The target was the lipoate-protein ligase from an unclassified Arthrobacter.

Target sequence: MTSSMAFEQPDPLLHGEYKVHGGKLVVVDLDVVDGQFAHVSLSGDFFLEPDEALQDINRALTGLPESSTPAEISAAVSAALPADAVLFGFSADAVAVAVRRALSKASGGRTTSGRSSRRRSFPPTSM

Starting minibinder sequence: ENYYSNKYTKVVATVDGYNFRIFYNDYGWAAAKITKDGKTYYASSDEDPPSSNAEEYEENRVDLKYTVVDGILTATVEIDGKTITVTKEVQ

Predicted starting complex, target first:
């Protein structure tokens, strides 16, 4: 007997990107399961110290309601970071924008972002 | 897994009592957290990156100049009226 786990579609996570002016690319891949964020993966061209803070952010976003506002997402990221965390090239707000962009986009989007010099900004207020 | 990754090199060094934690990538960007006597400075080779976590970041930003040539990192900042250079073999 195959379980529901045998019928899975892991490939097309929702994908969002954001680069604040003067900053670095922030990429978020995630799923929505039962109305909540799941399988959250933050990446990008930024630096983050300590290394564990990356997973702290992923964990803090996991389980948040799909309806979470940018402010709520940003607050969850900030609350999850160690007091001595160092963020170069991005911020909790930038993560929130990338998350909301992932939720507004069709799945399966693949980009060469990190190497593209073309202007690819999404309007920051297009929620 | 996604094809985006946070690939960068971390280098630790101490020069003139300044403790450097330097980060650089293959895309031409470097940044550093620098500490001495309880004071912290933040350096970047690009424009100052935003940070929501630290007023100290905004007050103690400095420019970072760097090269990586033949496996040697050279990073330079101006702090406290001094020019401080880190040289470190990285390959």
């Amino acid at each position: 007997m195959t379980s529901s786990m045998a019928f899975e579609q892991p490939d097309p996570l929702l994908h969002g990107e954001y680069k604040v002016h003067g900053g670095k690319l922030v990429v978020v891949d995630l799923d929505v399961v039962d109305g909540q964020f799941a399988h959250v993966s933050l990446s990008g061209d930024f630096f983050l110290e300590p290394d564990e803070a990356l997973q702290d952010i992923n964990r803090a976003l996991t389980g948040l309601p799909e309806s979470s506002t940018p402010a709520e997402i940003s607050a969850a990221v900030s609350a999850a970071l160690p007091a001595d965390a160092v963020l170069f090239g991005f911020s909790a707000d930038a993560v929130a924008v990338a998350v909301r962009r992932a939720l507004s986009k069709a799945s399966g989007g693949r980009t060469t972002s990190g190497r593209s010099s073309r202007r690819r900004s999404f309007p920051p207020t297009s929620m | 897994e996604n094809y985006y990754s946070n690939k960068y090199t971390k280098v630790v060094a101490t020069v003139d009592g300044y403790n450097f934690r330097i980060f650089y990538n293959d895309y031409g960007w470097a940044a550093a957290k620098i500490t001495k006597d309880g004071k912290t400075y933040y350096a970047s080779s690009d424009e100052d990156p935003p940070s929501s976590n630290a007023e100290e970041y905004e007050e103690n930003r400095v420019d970072l100049k760097y090269t990586v040539v033949d496996g040697i990192l050279t990073a330079t900042v101006e702090i406290d009226g001094k020019t401080i250079t880190v040289t470190k073999e990285v390959q």

All structures and binding outcomes described here were predicted computationally, and none was measured in an assay.

## Step 1: positions 4 and 43

The variant changing binder tyrosine 4 to leucine and alanine 43 to threonine was predicted to bind far worse than the starting design, which remained the incumbent. Tyr4, in a loop, had rested against target Val27 and Ser43, while the binder's Ala43, in the fourth strand, had only grazed target Phe88. The variant could not be placed reliably on the target, so neither substitution could be singled out.

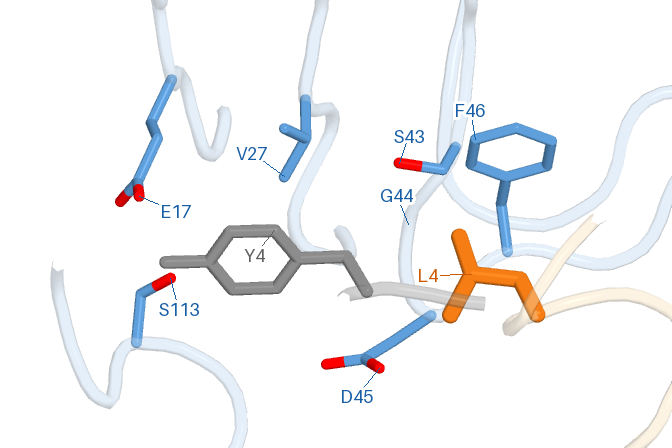
Tyrosine 4 to leucine, overlaid on the earlier pose near target Val27 and Ser43, with the old side chain gray, the new one orange and target residues blue. In every panel, a dashed line is a polar contact in that particular model; the description keeps to bonds found in a majority of the models.

## Step 2: positions 23 and 49

Changing phenylalanine 23 to alanine and proline 49 to tyrosine left the binder stronger in prediction, and the variant became the incumbent. In the second strand, Phe23 had contacted target Phe47, Glu49 and Phe88; alanine kept only Phe47. In a loop, Tyr49 merely brushed target Gly89, against which proline had packed. The pose shifted, and binder Tyr8, Lys10 and Lys33 gained hydrogen bonds to target Asp51, the Leu48 backbone and the Asp84 backbone, respectively. Removing a bulky ring may have allowed a better seating, but the substitutions were not tested apart.

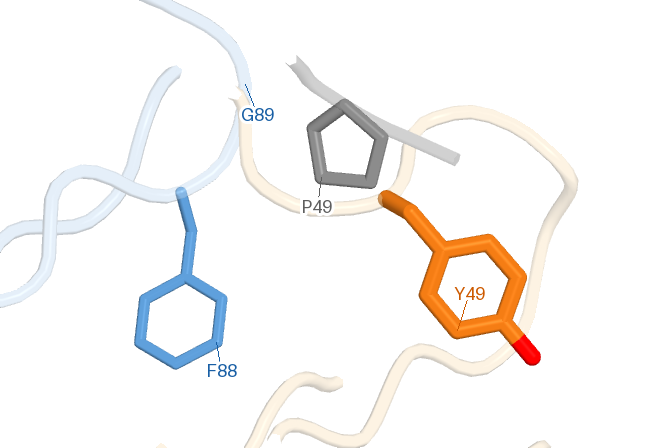
Proline 49 to tyrosine, with target Phe88 and Gly89.

## Step 3: positions 10 and 57

Together, lysine 10 to valine and tyrosine 57 to asparagine appeared to hurt predicted binding severely and were discarded. Lys10, in the first strand, had formed salt bridges with target Glu49 and Asp51 and a hydrogen bond to the Leu48 backbone, none of which a valine side chain could make. Helical Tyr57 had only skimmed target Val86. Losing the lysine was the likelier cause, although there was no reliable pose to confirm this.

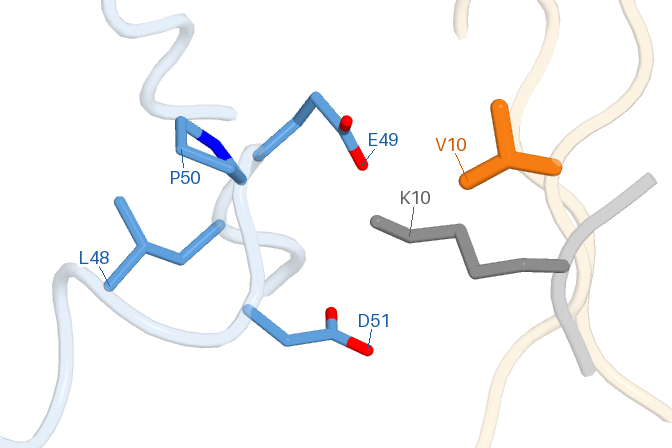
Lysine 10 to valine, with target Leu48, Glu49 and Asp51.

## Step 4: position 33

When the binder took on lysine 33 to methionine, the predicted result was a large loss of binding, and the incumbent stood. From the third strand, Lys33 had lain against target Glu49 and Val86 and engaged Asp84 through a salt bridge and a backbone hydrogen bond. The variant had no dependable pose. Methionine offered similar length without the terminal amine, suggesting that this site required something more specific than nonpolar packing.

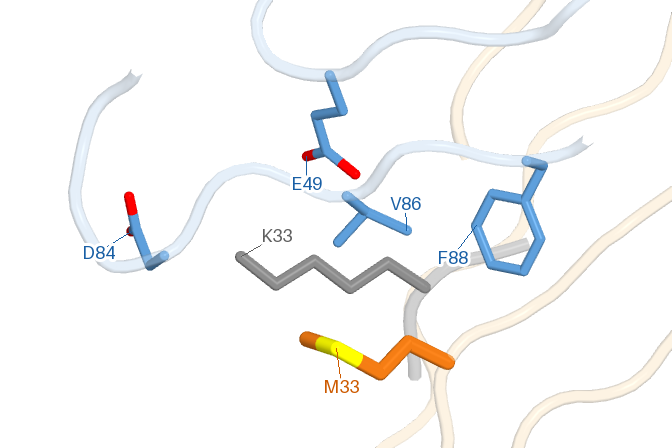
Lysine 33 to methionine, with target Glu49, Asp84 and Val86.

## Step 5: positions 10 and 50

Swapping in lysine 10 to asparagine and proline 50 to tyrosine gave a weaker predicted binder, which was not kept. Asn10 packed against target Glu49 but lacked the lysine's salt bridges and hydrogen bond. Loop residue Pro50 had made no stable contact, whereas tyrosine lightly touched target Leu87 through Phe90, and binder Tyr49 gained a backbone hydrogen bond with target Gly22. These additions may have been too little to offset the missing charge.

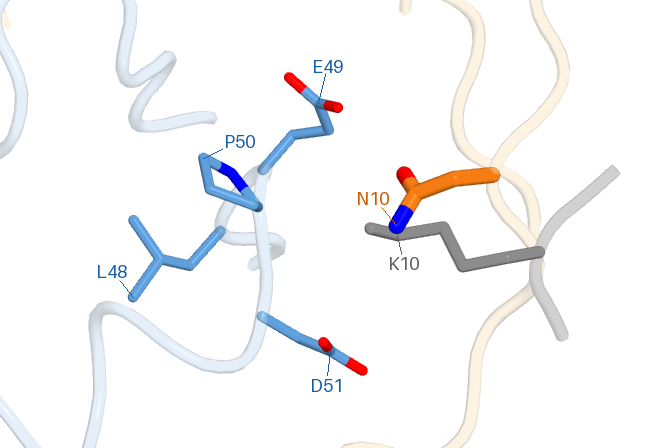
Lysine 10 to asparagine, with target Leu48, Glu49 and Asp51.

## Step 6: positions 3 and 4

Introduced into the incumbent, tyrosine 3 to aspartate and tyrosine 4 to aspartate greatly impaired modelled binding and were dropped. In this loop, Tyr3 had lacked a consistent partner and Tyr4 had only grazed target Val27, Ser43, Gly44 and Arg119. No reliable pose emerged, and such light contacts did not explain the size of the loss.

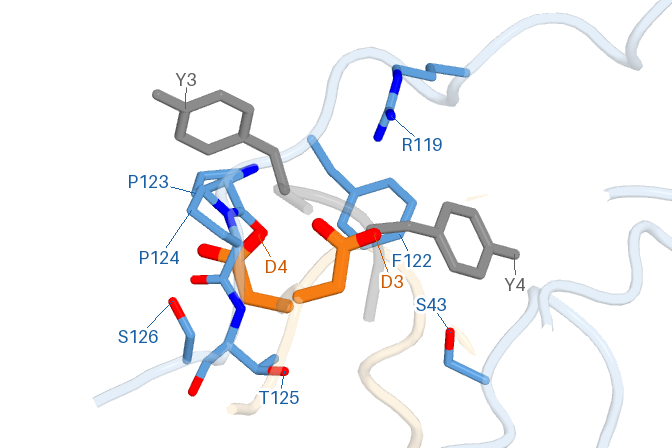
Tyrosines 3 and 4 to aspartate, overlaid on the earlier pose near target Ser43, Arg119 and Phe122.

## Step 7: positions 7 and 46

The variant with lysine 7 to asparagine and aspartate 46 to threonine was predicted to bind worse, leaving the incumbent in place. Both sites lay in loops, and position 7 had no steady partner before or after. Asp46 had formed a salt bridge with target Lys24, which neutral threonine lost. In the shifted pose, binder Tyr8 and Lys10 also lost their hydrogen bonds, despite new ones from Arg21 and Tyr49. The acid may have helped hold the binder's orientation.

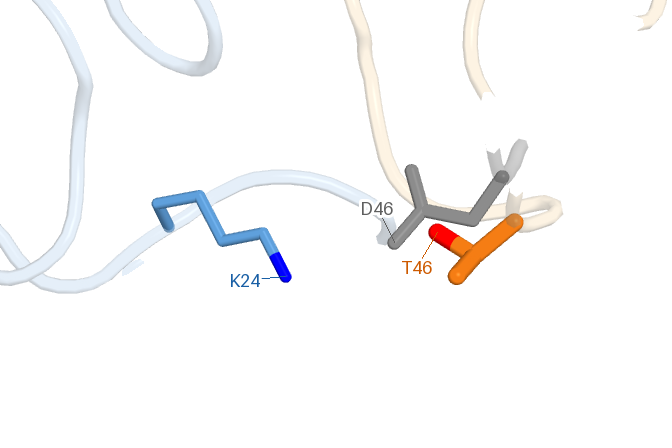
Aspartate 46 to threonine, with target Lys24.

## Step 8: position 2

Asparagine 2 to glutamine left the binder about equally good in prediction and was not carried forward. This loop residue lost a faint contact with target Arg119, while binder Pro50 picked up target Val20. The result was consistent with a conservative exchange at the edge of the interface.

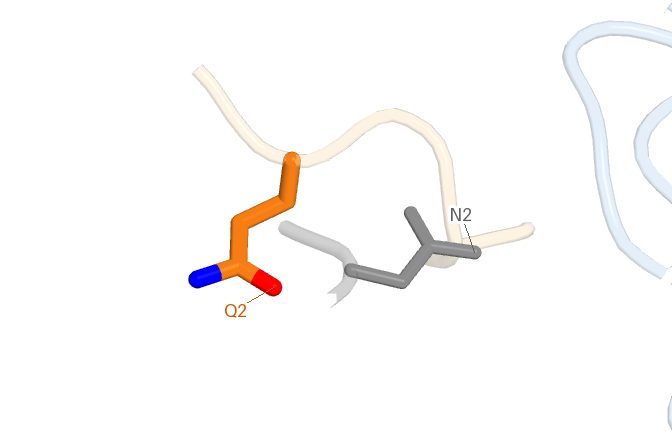
Asparagine 2 to glutamine, with the old binder overlaid on the new pose and no target residue near enough to draw.

## Step 9: position 21

Arginine 21 to phenylalanine appeared to hurt predicted binding badly, and the incumbent was retained. Arg21, in the second strand, had formed a salt bridge with target Glu49. Phenylalanine packed against Glu49, Val86 and Phe88 but could not pair with the acid. The pose moved, costing binder Lys10 its bonds to target Leu48 and Asp51, and Lys33 its hydrogen bond to Asp84. Added hydrophobic contact apparently could not replace this polar network.

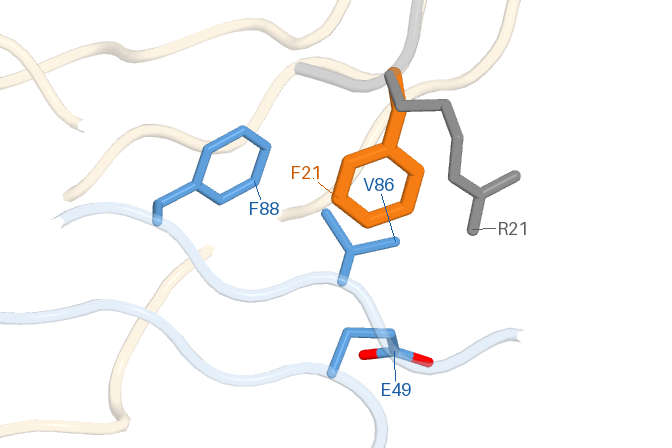
Arginine 21 to phenylalanine, with target Glu49, Val86 and Phe88 and the old binder overlaid on the new pose.

## Step 10: position 33

With lysine 33 to arginine, the computed result was a large loss of binding, so lysine stayed. Arginine preserved the packing against target Glu49 and Val86 and both polar interactions with Asp84, leaving the loss unexplained by contacts. Taken with step 4, this suggested that neither similar length nor positive charge sufficed to replace lysine.

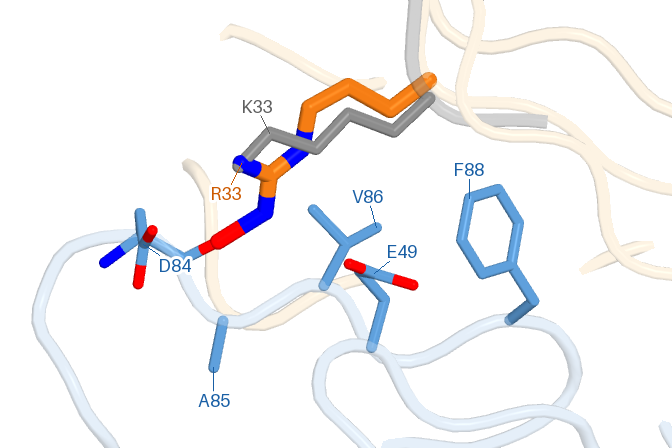
Lysine 33 to arginine, with target Glu49, Asp84 and Val86.

## Step 11: positions 6 and 50

Swapping in asparagine 6 to tyrosine and proline 50 to tyrosine produced a stronger predicted binder, which became the incumbent. The pose shifted, and loop position 6 went from contacting target Ser43 and Phe46 to lying along Ser43, Gly44 and Asp45. Unlike the proline, Tyr50 packed against target Val20 and formed a backbone hydrogen bond with Gly89. The aromatic rings plausibly extended the interface, though neither was tested alone. In step 5, Tyr50 had accompanied a predicted loss, but Lys10 had been absent there.

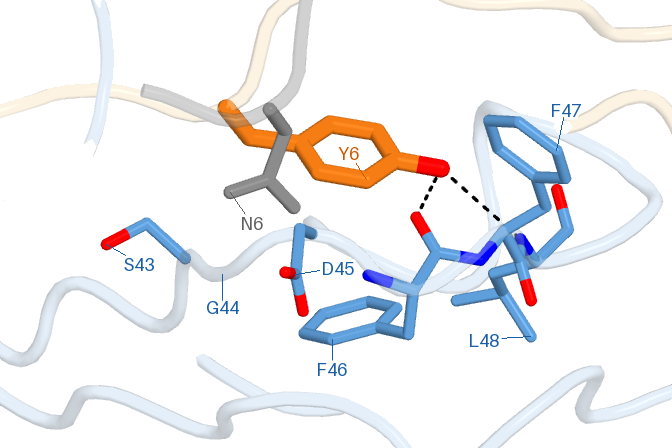
Asparagine 6 to tyrosine, with target Ser43 through Phe46.

## Step 12: position 25

Introduced into the incumbent, asparagine 25 to methionine boosted modelled binding and was carried forward. This second-strand position kept its contact with target Phe47 and added Asp45. As the pose adjusted, binder Trp29 gained a hydrogen bond to the Asp45 backbone, and Lys10 traded its salt bridge with target Glu49 for one with Glu52. A longer, flexible, nonpolar side chain probably suited the Phe47 ring better than a short amide.

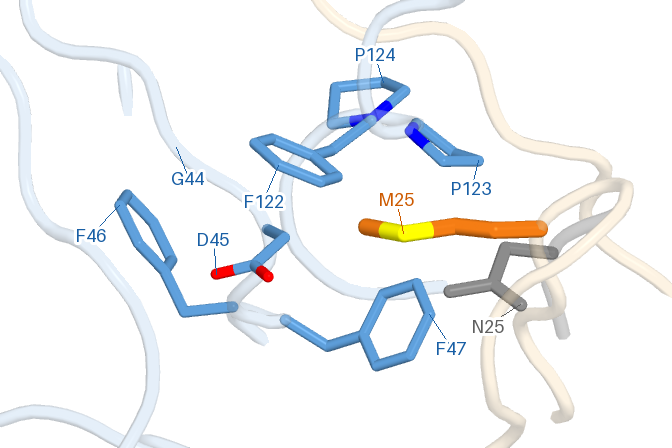
Asparagine 25 to methionine, with target Asp45 and Phe47.

## Step 13: positions 19 and 51

The variant with asparagine 19 to aspartate and serine 51 to proline was predicted to bind far worse and was set aside. Position 19, in the second strand, had no stable target contact in either form. Loop residue Ser51 had grazed target Leu87, whereas proline packed against Val86 and Phe88. The binder moved, losing its contacts from Tyr6 to target Gly44, Tyr8 to Asp51 and Lys10 to Glu52. Those losses may have outweighed the new packing.

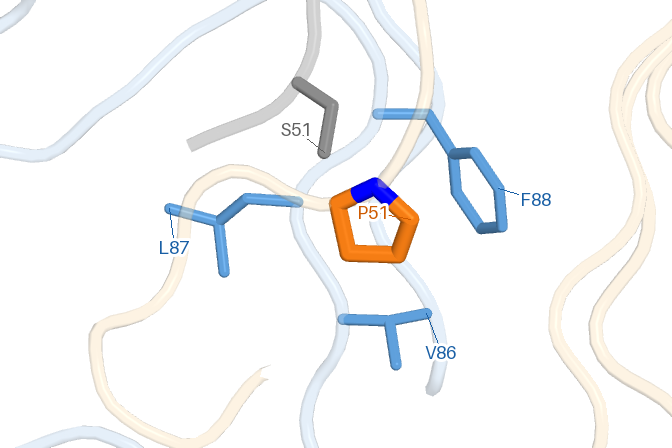
Serine 51 to proline, with target Val86, Leu87 and Phe88.

## Step 14: positions 51 and 58

Serine 51 to proline with glutamate 58 to lysine left the binder much weaker in prediction, and the incumbent held. Helical position 58 made no lasting target contact with either charge. Pro51 rested on target Phe88, but in the altered pose binder Tyr50 lost target Val20 and Phe90, and Lys10 switched from Glu52 back to Glu49. The proline may have disturbed its neighbor in the loop.

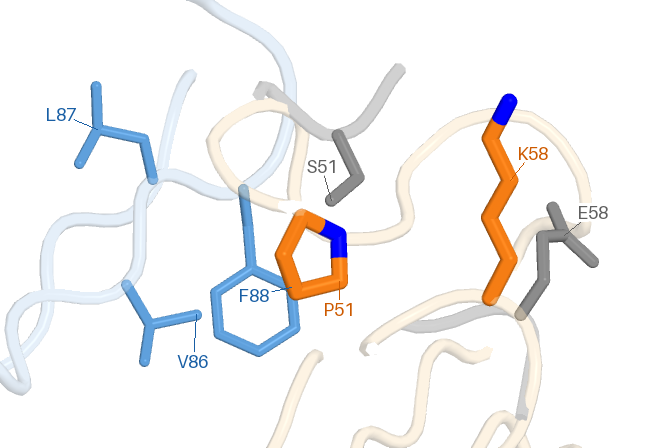
Serine 51 to proline and glutamate 58 to lysine, with target Val86 through Phe88 and the old binder overlaid on the new pose.

## Step 15: positions 5 and 51

Serine 5 to tyrosine with serine 51 to proline appeared to hurt predicted binding heavily, and neither was kept. Loop position 5, previously without a steady partner, now brushed target Arg120 and Ser121, and Pro51 lay against Val86 and Phe88. The pose shifted, separating binder Tyr49 from target Phe88, Tyr50 from Val20 and Lys10 from Glu52. Local gains again seemed to come at the expense of established contacts.

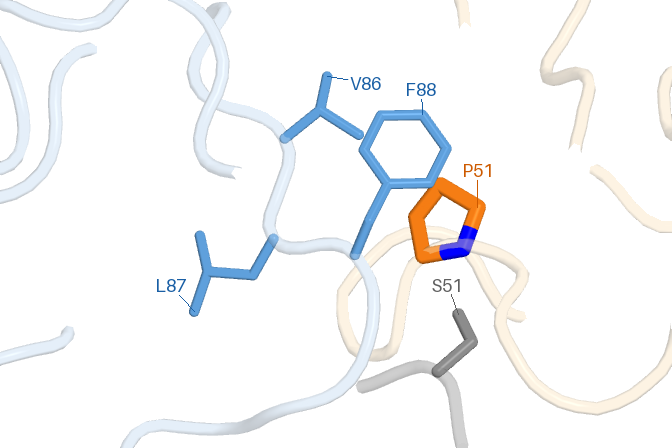
Serine 51 to proline, with target Val86, Leu87 and Phe88.

## Step 16: position 8

When the binder took on tyrosine 8 to glutamine, the predicted result was a large loss of binding, so tyrosine was retained. From its loop, Tyr8 had packed against target Phe47 and Asp51 and hydrogen-bonded to Asp51. Glutamine only grazed Phe46. The binder moved and gained hydrogen bonds from Tyr6 and Tyr27, but Lys10 lost target Glu52 and Met25 lost Asp45. Tyrosine probably suited this site by offering both a ring for Phe47 and a hydroxyl for the acid.

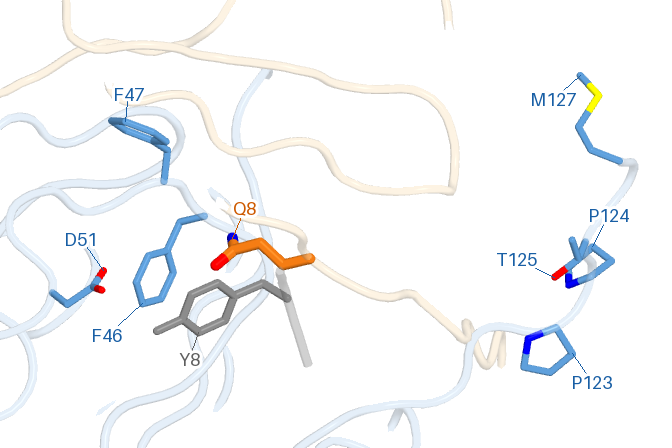
Tyrosine 8 to glutamine, with target Phe46, Phe47 and Asp51.

## Step 17: position 51

Swapping in serine 51 to proline alone gave a far weaker predicted binder, which was discarded. Proline made only glancing contact with target Leu87 and Phe88, and the shifted pose lost the same Tyr6, Tyr8 and Lys10 contacts as in step 13. This substitution was therefore sufficient to account for the predicted losses in steps 13 to 15. Its rigid ring and missing amide hydrogen may have reshaped the loop carrying Tyr49 and Tyr50.

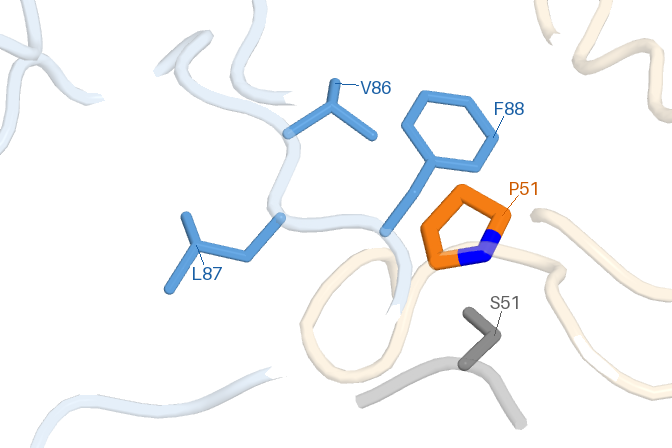
Serine 51 to proline, with target Val86 through Phe88 and the old binder overlaid on the new pose.

## Step 18: positions 25 and 29

Introduced together, methionine 25 to asparagine and tryptophan 29 to aspartate greatly impaired modelled binding, and the incumbent remained. The reversion at position 25 gave up target Asp45. Trp29, in the third strand, had contacted target Lys24, Phe46, Phe47 and Phe88 and hydrogen-bonded to the Asp45 backbone. Aspartate kept Phe47 and formed a salt bridge with Lys24, while binder Asp46 lost its own in the new pose. The drop exceeded the gain in step 12, suggesting that losing the indole from this aromatic patch added to the cost.

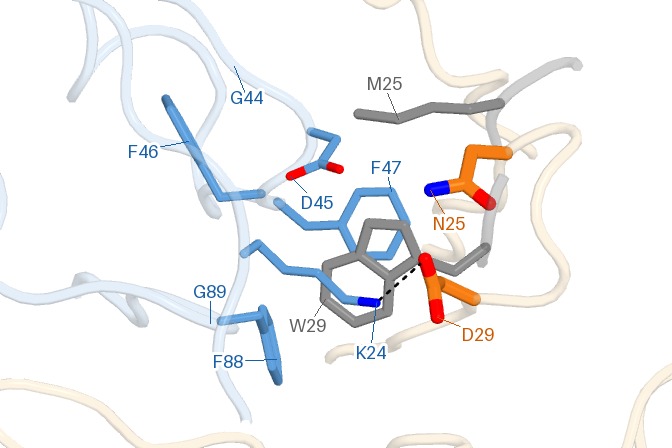
Methionine 25 to asparagine and tryptophan 29 to aspartate, with target Lys24, Asp45, Phe46, Phe47 and Phe88.

## Step 19: positions 8 and 22

The variant with tyrosine 8 to serine and isoleucine 22 to methionine was predicted to bind far worse and was not adopted. Ser8 lost target Phe47 and Asp51 and only skimmed Pro123 and Pro124. Second-strand position 22, previously without a stable contact, brushed target Phe47 and Met127. The pose shifted, and binder Lys10 again lost target Glu52. Given step 16, removal of the tyrosine was the likelier cause, since serine supplied a hydroxyl without the ring or reach.

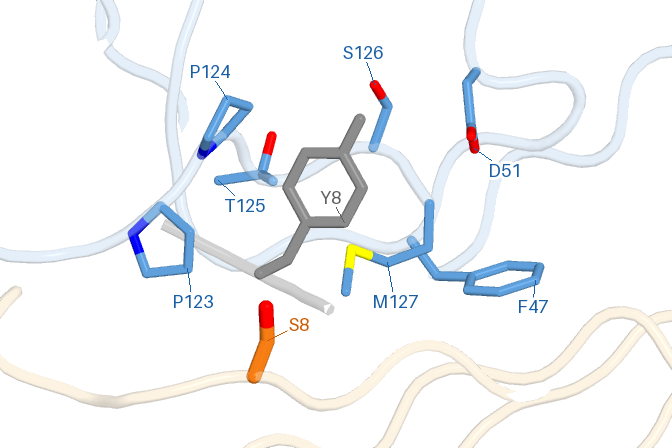
Tyrosine 8 to serine, with target Phe47, Asp51, Pro123 and Pro124.

## Final design and target preferences

The best design came from step 12 and was predicted to bind far better than the start, with a confidently modelled interface. It carried asparagine 6 to tyrosine, phenylalanine 23 to alanine, asparagine 25 to methionine, proline 49 to tyrosine and proline 50 to tyrosine.

Final sequence: ENYYSYKYTKVVATVDGYNFRIAYMDYGWAAAKITKDGKTYYASSDEDYYSSNAEEYEENRVDLKYTVVDGILTATVEIDGKTITVTKEVQ

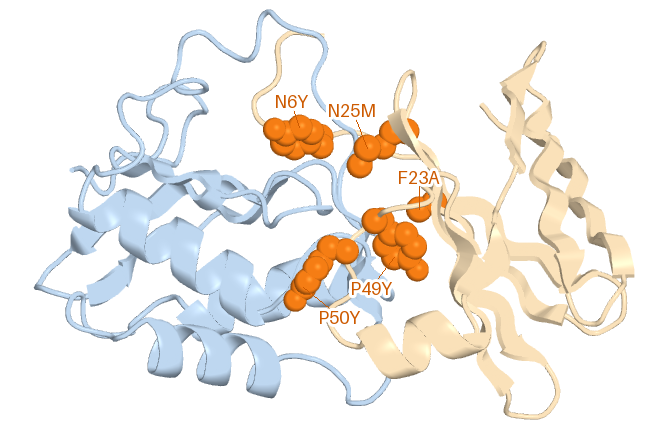
The final complex, with the target pale blue, the binder pale orange and side chains that differ from the start as orange spheres.

The predictions favored a nonpolar center over target Phe47 and Phe88, supplied by binder Trp29, flexible Met25 and small Ala23 and Ala31, with Tyr42 and Tyr49 also covering Phe88. Around it, they favored matched charges: binder Lys10 against target Asp51 and Glu52, Arg21 against Glu49, Lys33 against Asp84, and Asp46 against Lys24. Loop tyrosines completed the interface, with Tyr8 spanning target Phe47 and Asp51, Tyr6 along Gly44 and Asp45, and Tyr50 against Val20 and Gly89 through Ser91.

The clearest things to avoid, each predicted to be costly on its own, were glutamine at binder position 8, phenylalanine at 21, methionine or arginine at 33, and proline at 51. Paired substitutions also argued, less directly, against replacing Tyr4, Lys10, Trp29 or Asp46. Overall, the predictions favored added packing when it preserved the surrounding charge pairs and left the loop at position 51 flexible.